Researcher: The target is UPF0235 protein KC474_07105, from unclassified Cyanobacteriota.

Target sequence: MIVVRSYKTGALLPVKVVPNSSQSCIDVPEAGDTALRVRVQAVPDKGQANTAVCRLLASVLAVPKQSVVVHRGQTSRQKQIWVSTLTPAQVLEALHAAIGGEGRLVLG

Starting minibinder sequence: MSEEEREILRRMAERIRRILRRVEEALRRGGLEEAWRLLREMLVYMEFFAQYMVLSGGSDERAIEAYAYFLREAERIREELRRRQQ

The two are predicted to dock like this:
């Protein structure tokens, strides 16, 4: 289960980064997943992947880019992403609407 | 629990019901791979729904009943799919 937890003014979202993808998108979760799989075109290391992940999530969650930062796992594919402007419930609602809609999440 | 939270739970439950109808439609036309895919998708939305229920106080009886219903339907469909693939 992907668990979204409270942290300071916002929420922590567990993410697994898949670098070197053909497009930037969020995978539809599988039952039992513990992290949201986020695909990015950037190479697997350094700030480029982190910047791409945060930008994509900010777009999906409809929040400013600066409100989405890597809290832990800066050099790991397994990251904790802090969304400073949304509660855990608000993050869950946004993901539920975005993932399950009439189609898959695709960021242009 | 606020009325806004109750409305969000209602909308989440309705999305799960729409997926359930699609699973049943796939079953009727013999699309077993599609039915499995939709069932797995339904389970994910149920996990998000359950987590939201807990975070919003877990006191809405209609949401609890809806979740229990979805659990029973998911199991029924899973058994049906296993039976058809033997």
């Amino acid at each position: 289960m992907i668990v979204v937890r409270s942290y300071k003014t916002g929420a922590l979202l567990p993410v697994k980064v898949v670098p070197n993808s053909s497009q930037s998108c969020i995978d539809v979760p599988e039952a039992g997943d513990t992290a949201l799989r986020v695909r990015v075109q950037a190479v697997p290391d350094k700030g480029q992947a982190n910047t791409a992940v945060c930008r994509l999530l900010a777009s999906v969650l409809a929040v400013p880019k600066q409100s989405v930062v890597v809290h832990r796992g800066q050099t790991s594919r397994q990251k904790q992403i802090w969304v400073s402007t949304l509660t855990p419930a608000q993050v869950l609602e946004a993901l539920h609407a975005a993932i399950g809609g009439e189609g898959r999440l695709v960021l242009g | 629990m606020s009325e806004e939270e109750r409305e969000i739970l209602r909308r989440m439950a309705e999305r799960i019901r729409r997926i359930l109808r699609r699973v049943e439609e796939a079953l009727r036309r013999g699309g077993l791979e599609e039915a499995w895919r939709l069932l797995r998708e339904m389970l994910v939305y149920m996990e998000f729904f359950a987590q939201y229920m807990v975070l919003s106080g877990g006191s809405d009886e209609r949401a609890i009943e809806a979740y229990a219903y979805f659990l029973r339907e998911a199991e029924r469909i899973r058994e049906e799919l296993r039976r058809r693939q033997q």

Modeller: All structures and effects here are computed predictions, and none has been confirmed by experiment.

Researcher: What does R11K, in the binder's first helix, do?

Modeller: It is predicted to be neutral. R11 only grazes the target's E93, and lysine, also long and positive, finds no steady partner. The starting design remains the current lead.

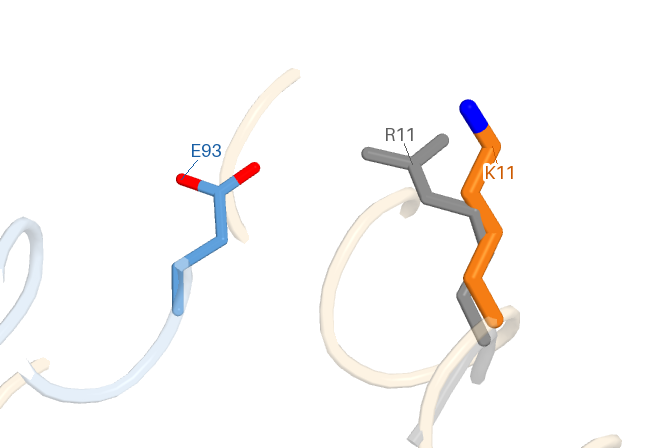
R11K is shown near target E93, with the old side chain gray, the new one orange and the target blue. Dashes in these pictures mark polar contacts in a single prediction; the text goes by what most predictions agree on, which may be fewer bonds.

Researcher: What about F48K, in the second helix?

Modeller: Computed binding goes down. F48 rests against the target's L95, H96 and I99, whereas the lysine design cannot be placed reliably. A charge is probably costly to bury on this largely hydrophobic patch, and phenylalanine stays.

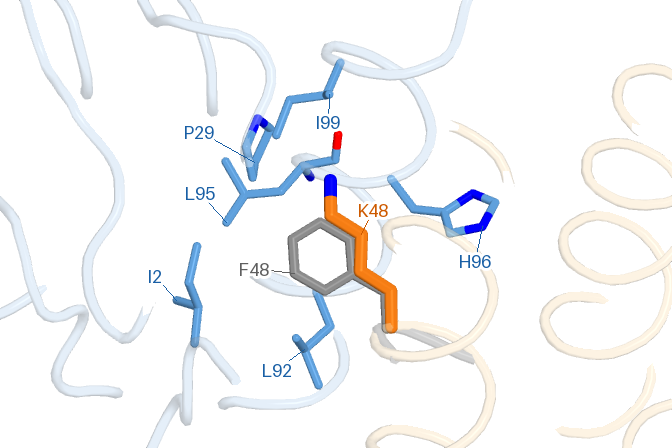
F48K is laid onto the earlier pose, among target I2, P29, L92, L95, H96 and I99.

Researcher: And E47S, next door?

Modeller: Computed binding is essentially unchanged. Serine touches the target's M1 as glutamate does, suggesting that this contact needs no charge. The binder's R15 adds packing and a backbone hydrogen bond at target A97, without evident benefit, and the mutation is not kept.

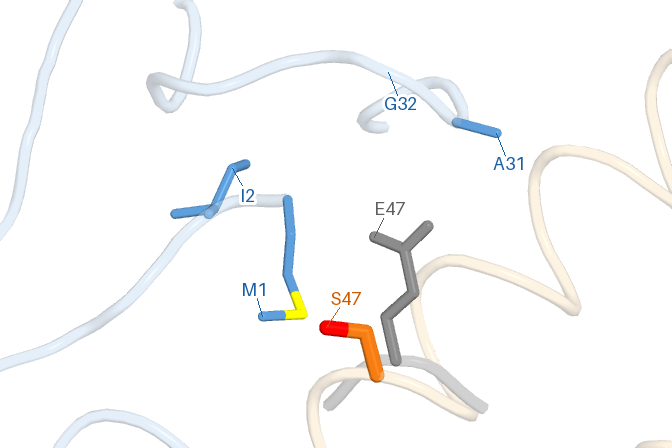
E47S is shown with target M1, I2, A31 and G32.

Researcher: What happens with R15G?

Modeller: It is predicted to be deleterious. R15 lies against the target's H96 and G100 and hydrogen bonds to the G100 backbone. With glycine, no dependable pose emerges. Losing the side chain probably costs those contacts and may loosen the helix, so R15 stays.

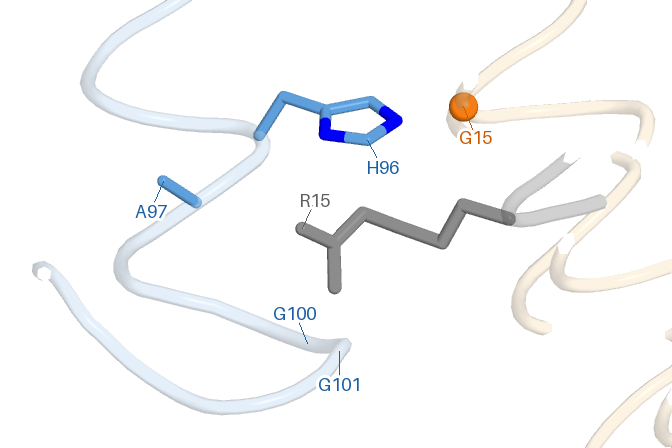
R15G is shown with target H96, A97, G100 and G101.

Researcher: How does a design combining R18L, L43M and Q51H fare?

Modeller: The combination is predicted to diminish binding and is dropped. In the current lead, R18 brushes target E102 and L43 touches target A31. Q51 sits against the target's M1 and L92 and hydrogen bonds to the backbone of I2 and V4. The new design's placement is uncertain, and no single mutation can be blamed.

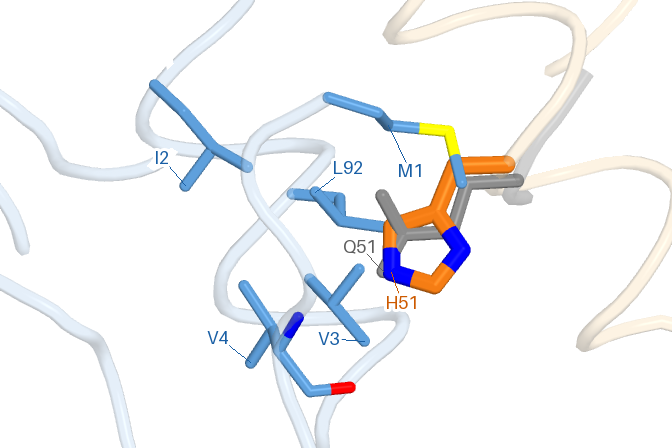
Q51H is shown with target M1, I2, V3, V4 and L92.

Researcher: And Q51I on its own?

Modeller: Computed binding falls, and the design has no well-defined pose. Glutamine's amide can both donate and accept hydrogen bonds, which suits the target backbone at I2 and V4. Isoleucine's side chain does neither, a likely reason for the loss. Q51 is retained.

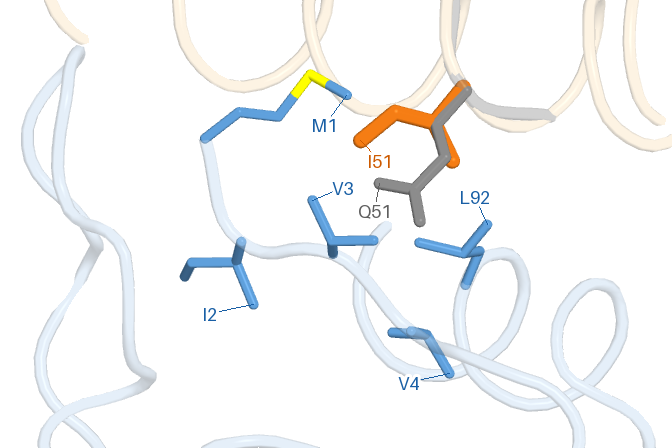
Q51I is laid onto the earlier pose, beside target M1, I2, V3, V4 and L92.

Researcher: What does V44A do?

Modeller: It is predicted to be beneficial, and this design becomes the current lead. Valine meets the target loop at P29, E30 and A31, while alanine touches only P29 and E30. Elsewhere, binder R15 gains contact with target A97, and binder F48 loses target I99. The contacts alone don't explain the gain, though a smaller side chain may seat better against the loop, and alanine favors a helix more than valine does.

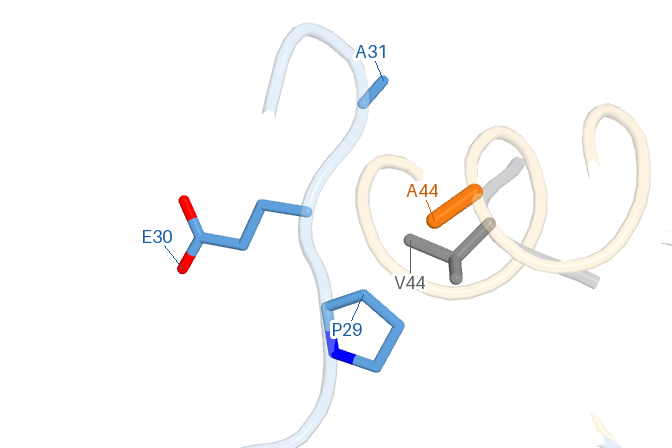
V44A is shown against target P29, E30 and A31.

Researcher: What about R11S on that background?

Modeller: It is predicted to boost binding greatly and is carried forward. Where arginine skims target E93, serine hydrogen bonds to target H96. Binder Y52 also gains target L92, while R15 loses target A97, and binder Y45 gives up its packing on target H96 and its hydrogen bond to the I99 backbone. A short polar group seems to fit beside H96 better than arginine or lysine.

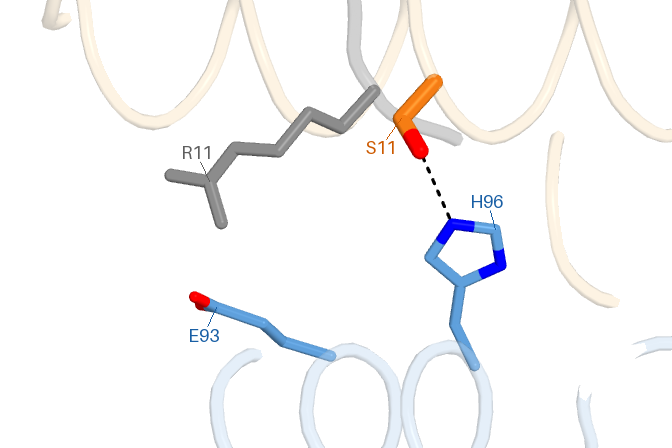
R11S is shown with target E93 and H96.

Researcher: How does F48I compare with the current lead?

Modeller: Computed binding drops sharply, so F48 stays. Its ring now lies against the target's I2 and P29, and the isoleucine design cannot be docked with confidence. Since both lysine and isoleucine do worse, the site probably favors the ring's size and flat shape as well as its hydrophobicity.

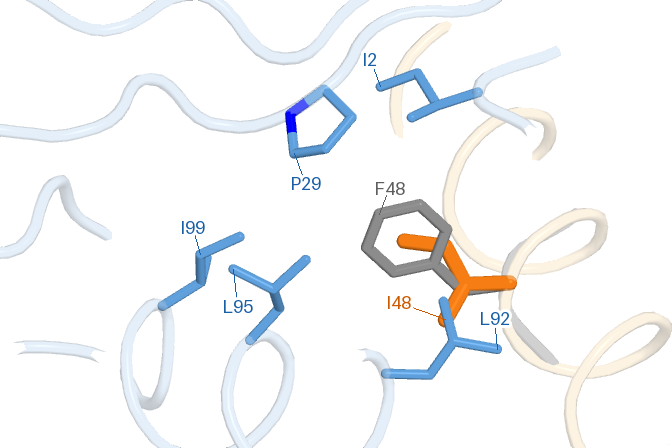
F48I is shown among target I2, P29, L92, L95 and I99.

Researcher: And I8F, E47L and L55Y together?

Modeller: They are predicted to be strongly deleterious and are discarded. In the current lead, I8 touches target E93, E47 touches target M1, and L55 covers target P88 and A89. The new design has no reliable pose. The larger rings might crowd the target helix, but the mutations' effects cannot be separated.

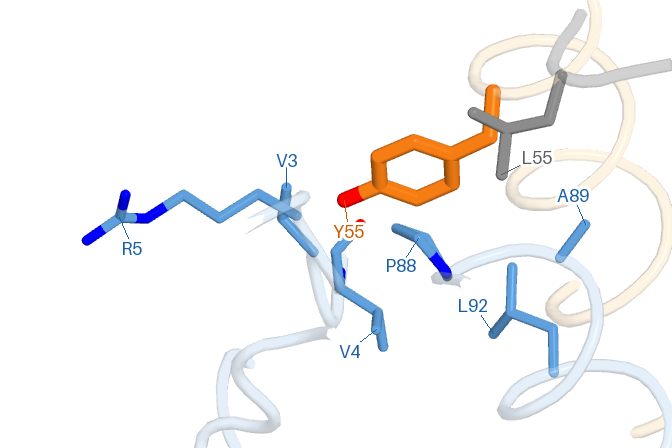
L55Y is shown with target V3, V4, R5, P88, A89 and L92.

Researcher: What is the effect of E4R?

Modeller: Computed binding goes up, making this the current lead. E4 has no steady target contact, whereas arginine forms a salt bridge with target E93. Binder Y52 also gains packing and a hydrogen bond with E93. The benefit could come from the new charge pair or from removing repulsion between glutamates.

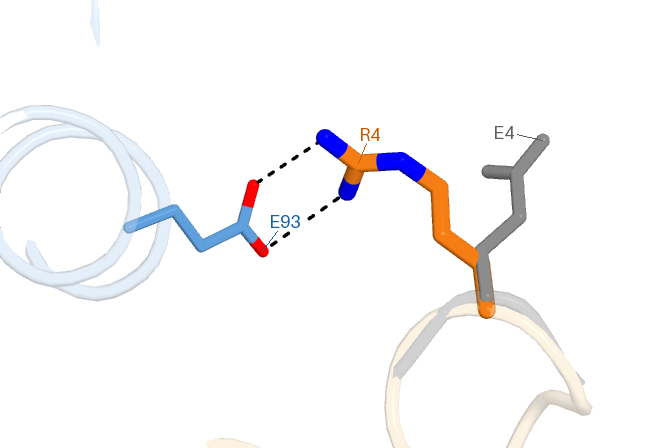
E4R is shown with target E93.

Researcher: What about R15Y, E41R and Y52F in one design?

Modeller: Together they are predicted to boost binding, and all are kept. Position 15 trades arginine's packing and hydrogen bonds at target H96 for tyrosine packing against target I99 and G100. E41 touches only target V28, while arginine also reaches G108 and forms a salt bridge with E30. F52 keeps target A89 and L92 but, lacking the hydroxyl, loses E93.

Binder R40 also gains contact with target A31, and binder Y45 with target H96 and I99. Better hydrophobic coverage and charge pairing are both plausible causes, but no mutation can take the credit alone.

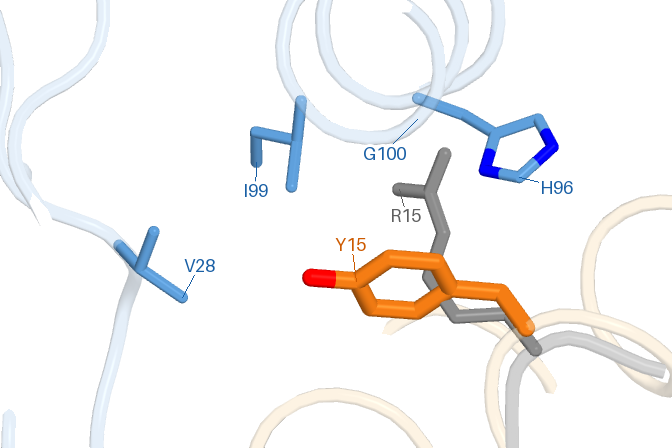
R15Y is shown with target V28, H96, I99 and G100.

Researcher: How does A44R do?

Modeller: It is predicted to diminish binding severely, and alanine stays. Arginine keeps target P29 and E30 and adds A31, while binder Y45, F48 and L55 gain contacts too. However, binder R40 loses its salt bridge to target E30, S11 its packing on target H96, and Y15 its packing on target I99. With valine also trailing alanine, bulk here probably shifts the binder out of its preferred seating.

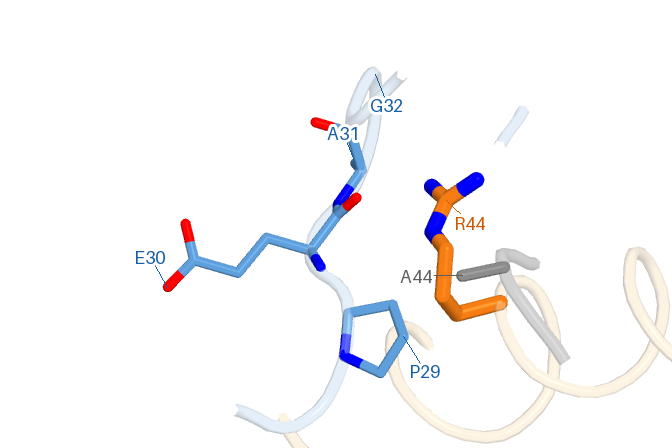
A44R is shown against target P29, E30, A31 and G32.

Researcher: And M12F?

Modeller: It is predicted to be neutral. Both side chains lean on target H96, and the ring finds no new partner. Either hydrophobic residue seems adequate, and the current lead keeps methionine.

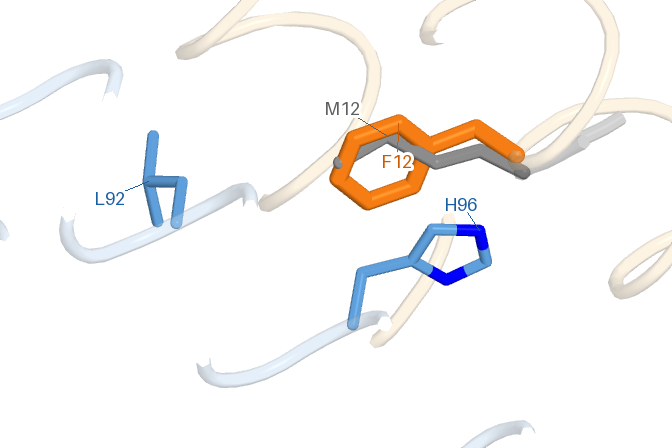
M12F is shown with target L92 and H96.

Researcher: What does E47D change?

Modeller: Computed binding holds about level, so E47 remains. The shorter aspartate still touches target M1. As with serine, this suggests that the contact doesn't depend on glutamate's length.

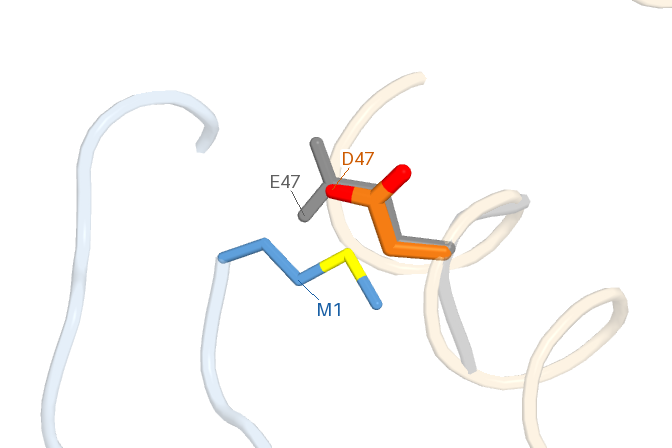
E47D is shown beside target M1.

Researcher: What happens with S11R in this background?

Modeller: Computed binding goes down steeply, and serine stays. S11 hydrogen bonds to and nestles against target H96, which arginine scarcely touches. Binder Y15, R40 and R41 lose packing on target I99, A31 and G108, respectively, although binder Y45 regains its hydrogen bond to the I99 backbone. The reversal supports a preference for a small polar residue here.

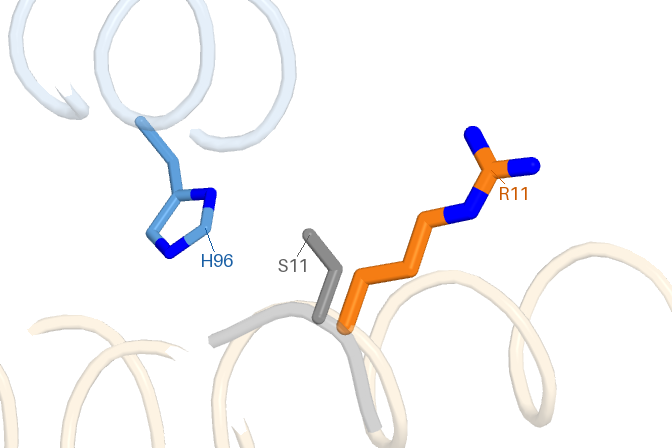
S11R is shown beside target H96.

Researcher: And R4S?

Modeller: It is predicted to be neutral, leaving the current lead unchanged. Serine loses the salt bridge to target E93 and makes no lasting contact. The gain from E4R therefore probably owes more to removing glutamate than to forming the bridge.

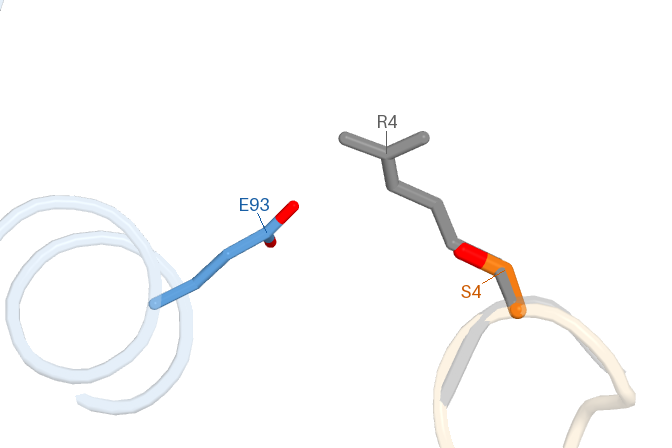
R4S is shown with target E93.

Researcher: Which design comes out best overall?

Modeller: The one carrying E4R, R11S, R15Y, E41R, V44A and Y52F. It is predicted to bind far better than the start, with a confidently modelled interface.

Its sequence is: MSEREREILRSMAEYIRRILRRVEEALRRGGLEEAWRLLRRMLAYMEFFAQFMVLSGGSDERAIEAYAYFLREAERIREELRRRQQ

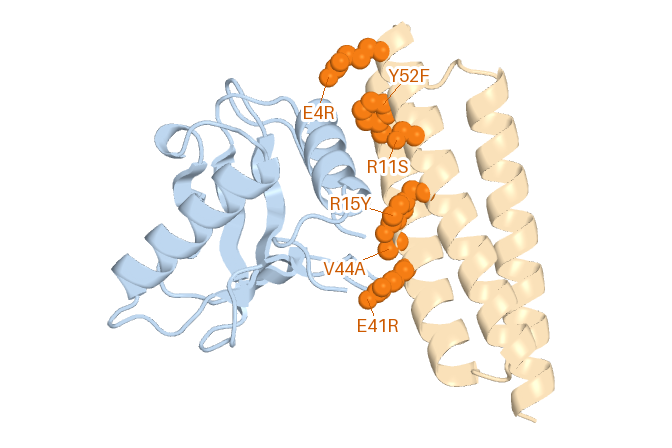
The final complex shows the target in pale blue and the binder in pale orange, with side chains that differ from the start as orange spheres.

Researcher: What does this target want from a binder?

Modeller: On the binder's second helix, the predictions favor phenylalanine at 48 against target I2, P29, L92 and L95, glutamine at 51 for the target backbone at I2 and V4, and a small residue at 44 against target P29 and E30. On the first helix, they favor a small hydrogen-bonding residue at 11 beside target H96, and arginine or serine over glutamate at 4, near target E93.

Binder Y15, R41 and F52 are favored as a set, with the rings on hydrophobic parts of the target helix and the arginine paired with target E30. Positions 12 and 47 tolerate the single mutations tried. The predictions argue against lysine or isoleucine at 48, isoleucine at 51, glycine at 15, long positive side chains at 11 and bulk at 44, even when that bulk adds contacts.